# Mutational analysis of a minibinder against an eL8/eL30/eS12/Gadd45 domain

The surface covered by the binder was mostly helical, with loops at its margins and a mixture of nonpolar and charged side chains. It belonged to the ribosomal protein eL8/eL30/eS12/Gadd45 domain-containing protein of a Syntrophomonadaceae bacterium. Nothing was measured in the laboratory: every structure and every effect was a computed prediction.

Target sequence: MGNHTAEKWRALLGFGFRSGKVITGTEATRSLLKKGQARLVWLAENASPRTQREFTQVCEENGVDWIVFSKKEILGLCTGQSPRAVLAIIDHQLARAILRVIRPDMPGK

Starting binder sequence: DLSEEDFDALYFVLKEMLESGFSPSDFLSYLERNLSPKEYKEFLRSFLRRFRDIVGEDFSEEDAKAIKKAFKKALKKLEEEESQ

Co-folded model of the target and the binder:
């Protein structure tokens, strides 16, 4: 019985980036959160503690879901970019699919 | 053009949407809003070609039948629009 989690999230992230649904970078993500356009914020496990605190706090204040998963080097590779500490998902259905794959036991709110 | 990875990603979105109570028609609307017309048609054709391989592994017979019916109808409509 194969575990498909490691491959599923890579495919979702790659499609999201190629289709313009994944925006990378701290400044872009701040802007999207301010505009209410971020549906999910994805933080690398090795993002600086300051970056993680900033974005988790802003997300909680704005009712935006967030995850901490994978390394910035891997997230960069998945999007054809240099290492990325922060990503924003702006598509609701894609955000839901990513959450289901990475945090399958997370409640629907 | 849709890569194999893109197809897999969209397939996972379909599974998530159905598991969350959305219909196959809801998924088709999602595709129309997020893919070019060429990519949308390409996805439908590729999915239907592979349909036998996925029946019974990920979907009930009832869901698989509903998916197939909805996707065939959508593809037929696209092909009719191209003929006008």
């Amino acid at each position: 019985m194969g575990n498909h989690t490691a491959e599923k999230w890579r495919a979702l992230l790659g499609f999201g980036f190629r289709s313009g649904k994944v925006i990378t970078g701290t400044e872009a993500t701040r802007s999207l959160l301010k505009k209410g356009q971020a549906r999910l914020v994805w933080l690398a496990e090795n993002a600086s503690p300051r970056t993680q605190r900033e974005f988790t706090q802003v997300c909680e204040e704005n009712g935006v879901d967030w995850i901490v998963f994978s390394k910035k080097e891997i997230l960069g590779l998945c999007t054809g970019q240099s290492p990325r500490a922060v990503l924003a998902i702006i598509d609701h259905q894609l955000a839901r699919a990513i959450l289901r794959v990475i945090r399958p036991d997370m409640p629907g709110k | 053009d849709l890569s194999e990875e893109d197809f897999d990603a969209l397939y996972f979105v379909l599974k998530e949407m159905l598991e969350s109570g959305f219909s196959p028609s809801d998924f088709l609307s999602y595709l129309e809003r997020n893919l070019s017309p060429k990519e949308y048609k390409e996805f439908l054709r590729s999915f239907l070609r592979r349909f036998r391989d996925i029946v019974g592994e990920d979907f009930s017979e009832e869901d698989a039948k509903a998916i197939k019916k909805a996707f065939k109808k959508a593809l037929k409509k696209l092909e009719e629009e191209e003929s006008q």

The 84-residue starting minibinder, which could not be placed reliably on the target, served as the first lead. Each mutant was made from the current lead and compared with it.

## Binder helices 1 and 2

The first mutant changed N to Q at position 34, in binder helix 2, where the asparagine had no assignable target partner. The mutation probably impaired binding, according to the prediction, and the starting design remained the current lead. Glutamine kept the amide and lengthened the side chain by one methylene group. Its placement was also uncertain, so contacts could not explain the difference.

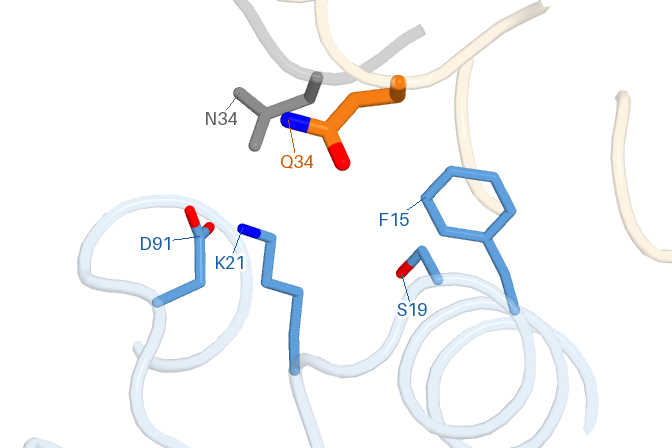
N to Q at position 34, with the old side chain in gray, the new one in orange, and target F15, S19, K21 and D91 in blue. The close-ups each come from a single predicted structure, whose polar contacts are dashed; a bond that most other predictions lack is treated as absent in the text.

The next mutant combined F to E at position 12 with E to S at position 19, both in helix 1 and both without defined contacts beforehand. The computed estimate was that the pair strengthened binding, and this mutant became the current lead. The binder now adopted a definite pose. Its E12 lay against target K8 and L12, forming a salt bridge with the lysine, while its S19 hydrogen-bonded to target R100. These polar pairings may have helped to position the helix, although neither mutation was tested alone.

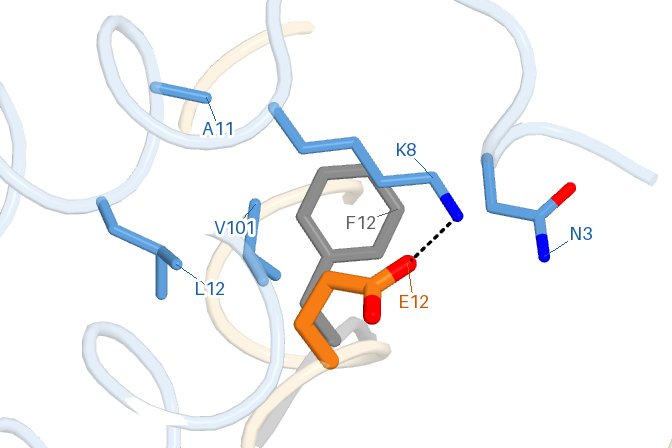
F to E at position 12, shown with target N3, K8, A11, L12 and V101.

Near the start of helix 1, E to S at position 5 was paired with D to L at position 8. Binder E5 had only grazed target A11, and binder D8 had been at the edge of contact with target N3. On this prediction, the mutations made binding stronger, and both were carried forward. Binder S5 remained marginal, whereas L8 rested against target E7 and A11. Leucine plausibly suited the alanine methyl group and the aliphatic part of the glutamate better than aspartate had, but a contribution from position 5 could not be excluded.

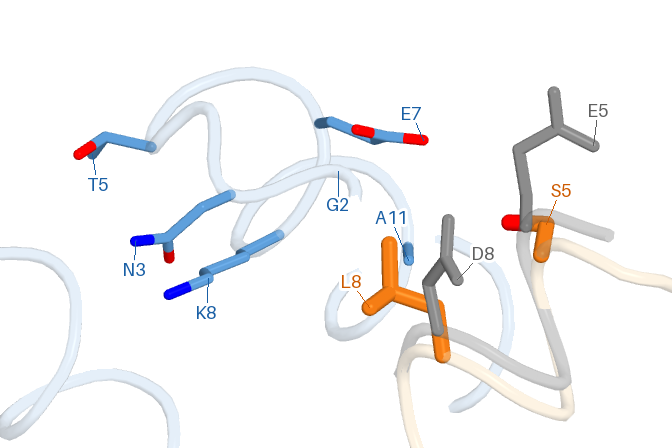
D to L at position 8 and E to S at position 5, shown with target G2, N3, T5, E7, K8 and A11.

## Around target F15 and D91

Y to L at position 30 was made together with L to Q at position 35. Binder Y30, in helix 2, had lain against target D91 and Q93 and hydrogen-bonded to D91, while binder L35, in the following loop, had touched target F15. The mutant's predicted grip was far looser than before, and it was set aside. No dependable pose remained. Leucine could not supply the tyrosine's hydrogen bond, and glutamine offered a more polar partner to a phenyl ring, so either change might have been responsible.

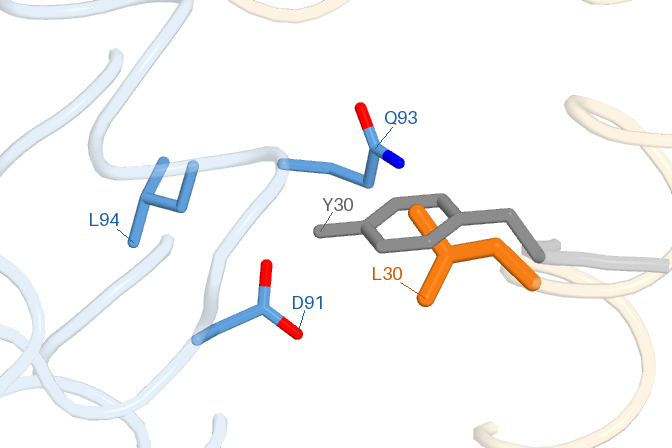
Y to L at position 30, with the mutant superimposed on the earlier design's pose beside target D91, Q93 and L94.

Another mutant carried L to F at position 10 and E to W at position 12. Binder L10 had contacted target F15, and binder E12 had lain against target K8 and L12, paired with the lysine's charge. These mutations probably impaired binding severely, as modelled, and were not kept. The binder could no longer be positioned with confidence. The larger aromatic side chains may have crowded the face of helix 1, a reading consistent with the unsettled starting design, which also had an aromatic residue at position 12.

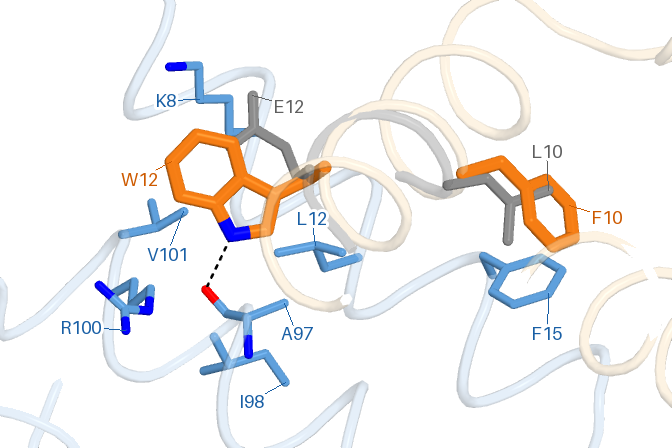
E to W at position 12 and L to F at position 10, shown with target K8, L12, F15, A97, I98, R100 and V101.

A to G at position 9 was then combined with E to D at position 12. Binder A9 had nestled among target A11, L12 and F15, next to the contact between binder E12 and target K8 and L12. The computed estimate was that binding weakened greatly, and the current lead stood. Again, the pose was unresolved. Glycine removed a well-enclosed methyl group and aspartate shortened the reach of the acid. Both also favor helices less than the residues they replaced, so poorer packing and a less stable helix were each possible causes.

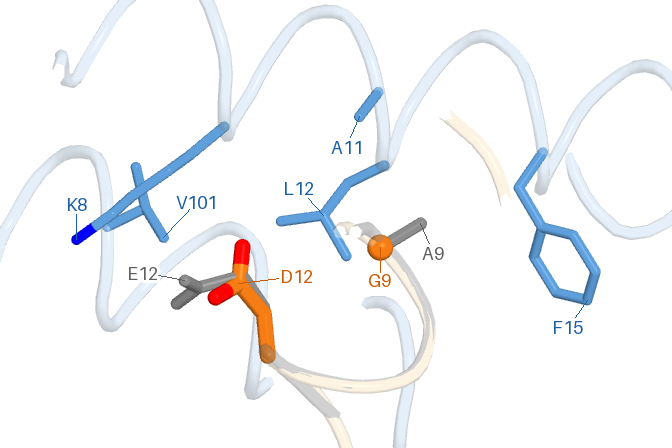
E to D at position 12 and A to G at position 9, with the mutant superimposed on the earlier design's pose beside target K8, A11, L12, F15 and V101.

The following mutant changed L to I at position 10 and E to Q at position 57. Binder L10 had leaned on target F15, while binder E57, in helix 3, had just brushed target M1. On this prediction, the pair made binding weaker, and neither mutation was retained. Binder I10 still met target F15, Q57 had no persistent contact, and binder L8 gained a contact with target K8. These small shifts did not clearly explain the result, although β-branched isoleucine may have fitted the helix less well.

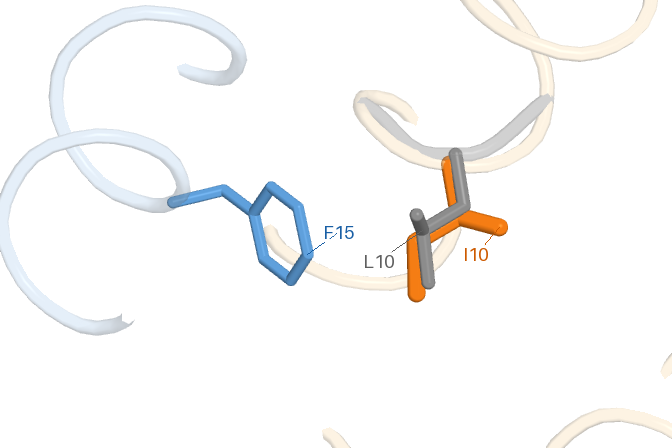
L to I at position 10, shown with target F15.

## The ends of binder helix 1

L to D at position 8 was paired with S to K at position 19. Binder L8 had covered target E7 and A11, and in the current lead S19 had only lightly touched target R100. The modelled grip was far looser than before, and the mutant was dropped. It had no reliable placement from which to read contacts. Charge repulsion was a reasonable inference at both sites, since the earlier pose would have put aspartate near target E7 and lysine near target R100. The leucine's nonpolar surface was also gone.

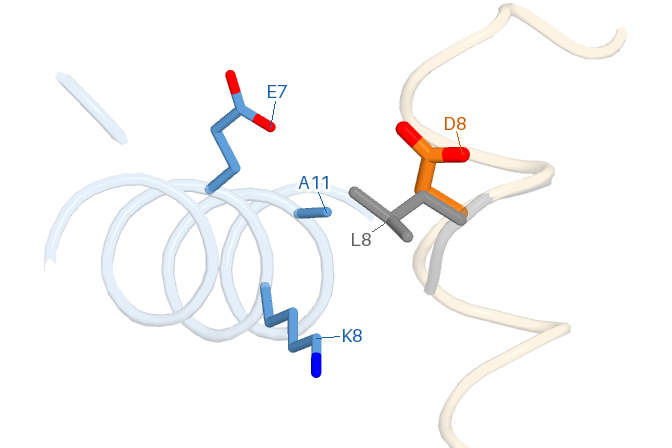
L to D at position 8, shown with target E7, K8 and A11.

D to Q at position 6 came with D to Y at position 53. Binder D6 had touched target F15 and formed a salt bridge with target R18, whereas binder D53, in helix 3, had scarcely reached target M1. The pair probably caused a large loss of predicted binding and was not carried forward. Binder Q6 lay against R18 without the salt bridge or the F15 contact, and Y53 found no lasting partner. Binder L35 also left target F15. Disruption around F15 and R18 seemed a likely cause, though position 6 was not tested alone.

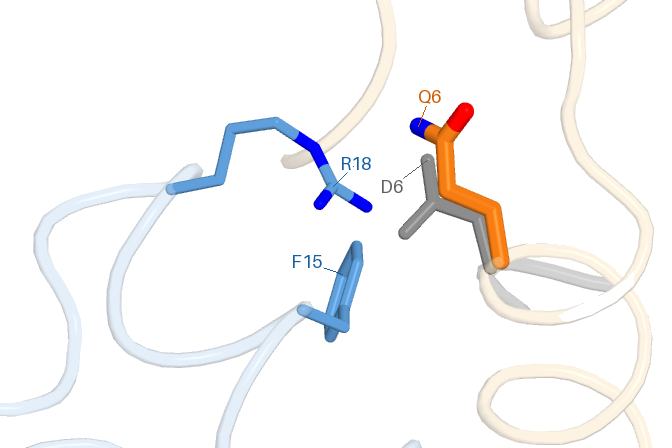
D to Q at position 6, shown with target F15 and R18.

A single mutation, L to Y at position 2, altered a binder loop residue that had made glancing contact with target R18. The computed estimate was that it weakened binding, and the current lead was unchanged. The tyrosine did not engage the target consistently. Elsewhere, binder L8 gained contact with target K8, and binder E39 lost a salt bridge with target R18. The effect may have been indirect, but these changes did not establish a cause.

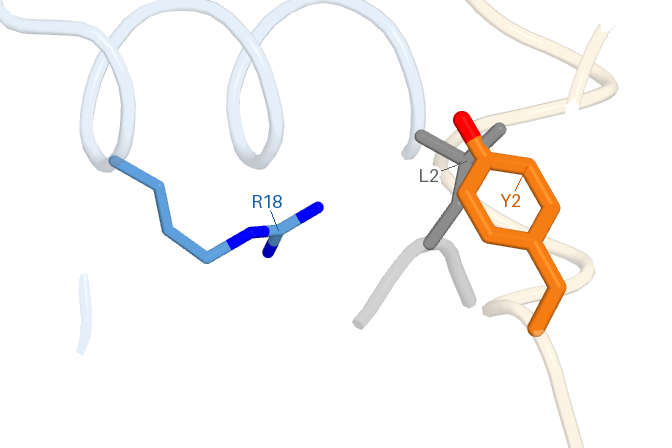
L to Y at position 2, shown with target R18.

## The target's N-terminal region and binder helix 3

E to L at position 12 was tested alone, replacing the glutamate that had contacted target K8 and L12 and formed a salt bridge with K8. On this prediction, the mutation made binding much stronger, and the mutant became the current lead. The binder's new leucine touched the same target residues without the charge pair, and binder F7 gained contact with target M1. The salt bridge from binder E39 to target R18 disappeared here too, suggesting that it was dispensable.

The site appeared to favor nonpolar contact with the target's leucine and the hydrocarbon stem of its lysine. An exposed salt bridge often yields little net energy, because both charges are already well solvated by water. Shape probably mattered as well, since designs with phenylalanine or tryptophan here had lacked a settled pose, albeit alongside other differences.

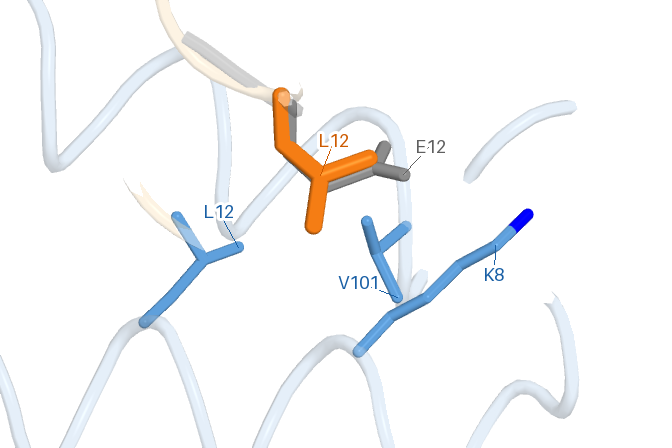
E to L at position 12, shown with target K8, L12 and V101.

F to L at position 51 changed a helix 3 residue that had made no sustained contact with the target. The mutant's predicted grip was about as tight as before, and the current lead was retained. Binder L51 likewise stayed out of the interface, which probably explained the tolerance. Binder F7 lost its contact with target M1 at no evident cost, suggesting that this contact contributed little.

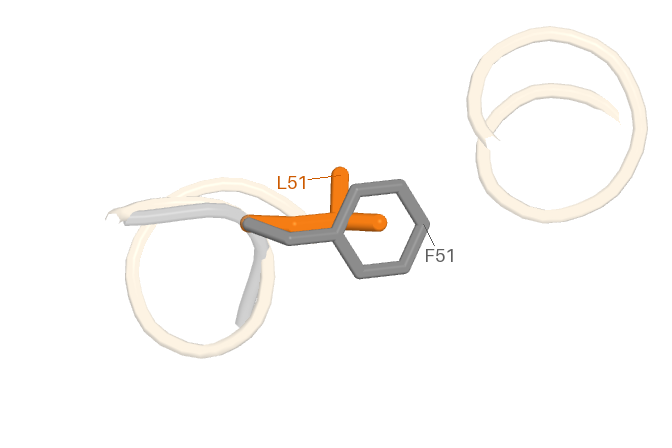
F to L at position 51, with no target residue near enough to be drawn.

L to E at position 12 was next combined with Y to I at position 40. Binder L12 had rested on target K8 and L12, while binder Y40, in helix 3, had no regular target partner. By prediction, the pair probably impaired binding greatly, and it was rejected. Binder E12 kept those neighbors and recovered its salt bridge with target K8, and I40 remained out of contact. Given the earlier single mutation at position 12, losing the leucine was the likely main cause, although position 40 might have added to it.

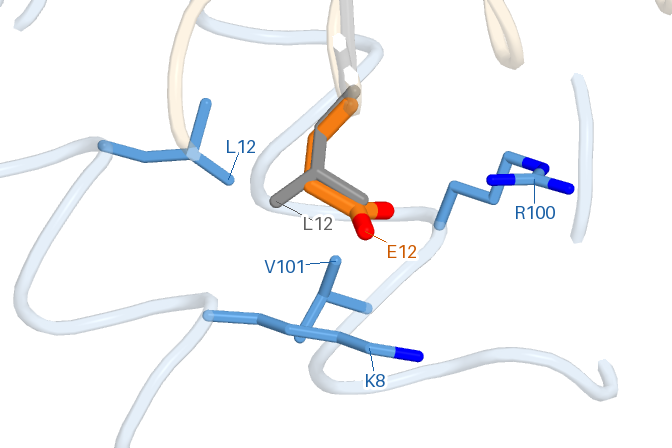
L to E at position 12, shown with target K8, L12, R100 and V101.

L to S at position 8 was made with M to Y at position 17. Binder L8 had contacted target M1, E7 and A11, and binder M17 had lain against target Q93. The computed estimate was that binding weakened sharply, and neither mutation was kept. Binder S8 made no stable contact, while Y17 still reached Q93. Binder Y30 lost its hydrogen bond to target D91, and binder F7 parted from target M1.

The salt bridge between binder E39 and target R18 returned, and binder K15 moved away from the like charge of target K8, but these changes evidently did not compensate. As with aspartate, a small polar residue at position 8 seemed a poor substitute for leucine, though every such comparison included a second mutation.

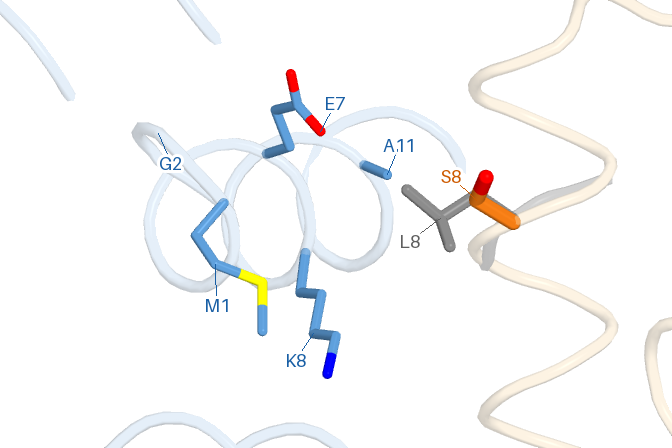
L to S at position 8, shown with target M1, G2, E7, K8 and A11.

## Target R96, R100 and K21

E to Y at position 16 replaced a helix 1 glutamate that had lain against target R96 and A97 and formed salt bridges with target R96 and R100. On this prediction, the mutation made binding much weaker, and the current lead stood. The binder took a different pose, in which Y16 contacted target L13, G16 and F17 and hydrogen-bonded to the backbone of the latter two. Because this mutation was made alone, it suggested that the glutamate's pairing with the arginines helped to fix the binder's orientation.

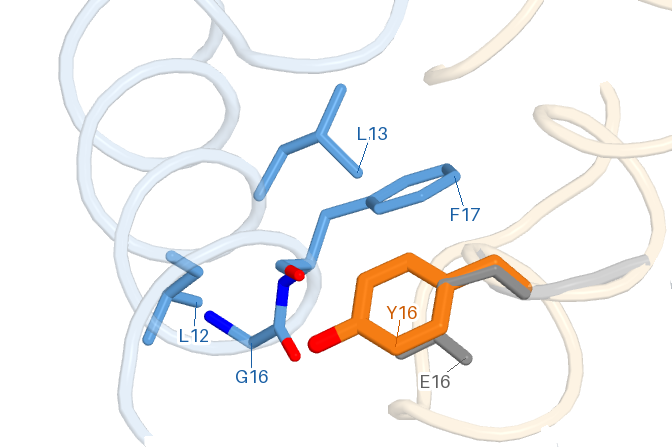
E to Y at position 16, with the old binder superimposed on the new pose beside target L12, L13, G16 and F17.

S to E at position 19 was combined with N to F at position 34. Binder S19 had hydrogen-bonded to target R100, and binder N34 had both touched and hydrogen-bonded to target K21. The modelled grip was far looser than before, and the mutant was not adopted. Binder E19 lay against R100 and formed a salt bridge with it, while F34 stayed beside K21 without the hydrogen bond. Binder K15 was also no longer close to target K8. The lost hydrogen bond, or a poorer fit of either larger side chain, may have outweighed these apparently favorable changes in charge pairing.

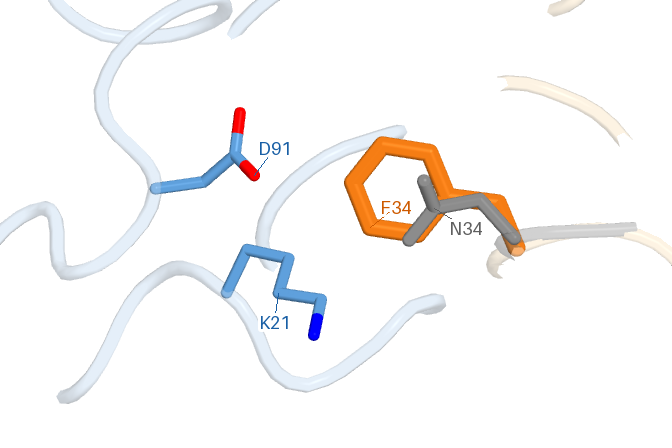
N to F at position 34, shown with target K21 and D91.

## The interface as a whole

The best design overall was the lead produced by E to L at position 12. Relative to the start, it carried E to S at position 5, D to L at position 8, F to L at position 12 and E to S at position 19. Its interface was modelled with confidence, and its predicted binding was far stronger than that of the starting design.

Final binder sequence: DLSESDFLALYLVLKEMLSSGFSPSDFLSYLERNLSPKEYKEFLRSFLRRFRDIVGEDFSEEDAKAIKKAFKKALKKLEEEESQ

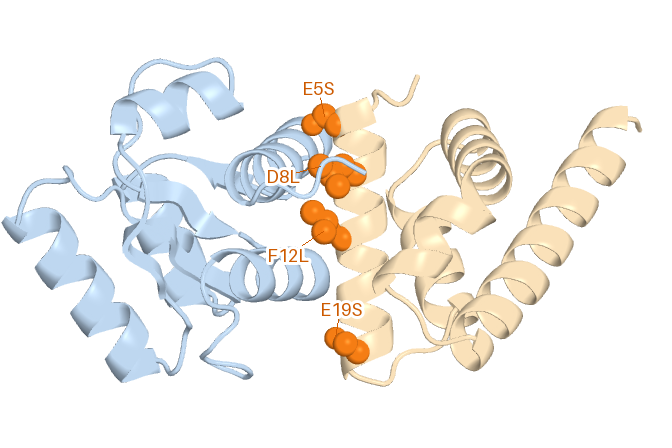
The whole final complex, with the target in pale blue, the binder in pale orange, and side chains that differ from the start as orange spheres.

The predictions favored an interface carried by binder helix 1, with a compact aliphatic face flanked by acidic residues. That face comprised leucine at position 8 against target M1, E7 and A11, alanine at position 9 among target A11, L12 and F15, leucine at position 10 on target F15, and leucine at position 12 against target K8 and L12. On either side, binder D6 paired with target R18, and binder E16 with target R96 and R100. Hydrogen bonds ran from binder S19, Y30 and N34 to target R100, D91 and K21, respectively, and binder L35 added nonpolar cover for target F15. Single mutations supported the preferences at positions 12 and 16 most directly, while the others rested mainly on paired changes.

The predictions disfavored aromatic residues at binder positions 10, 12, 16 and 34, glycine at position 9, small polar residues at position 8, and long charged residues at position 19, with the same caution about paired changes. An added salt bridge was no guarantee of stronger predicted binding. The favored arrangement kept acids at positions 6 and 16, facing the target's arginines, and leucines at positions 8 and 12, covering the nonpolar surface between them.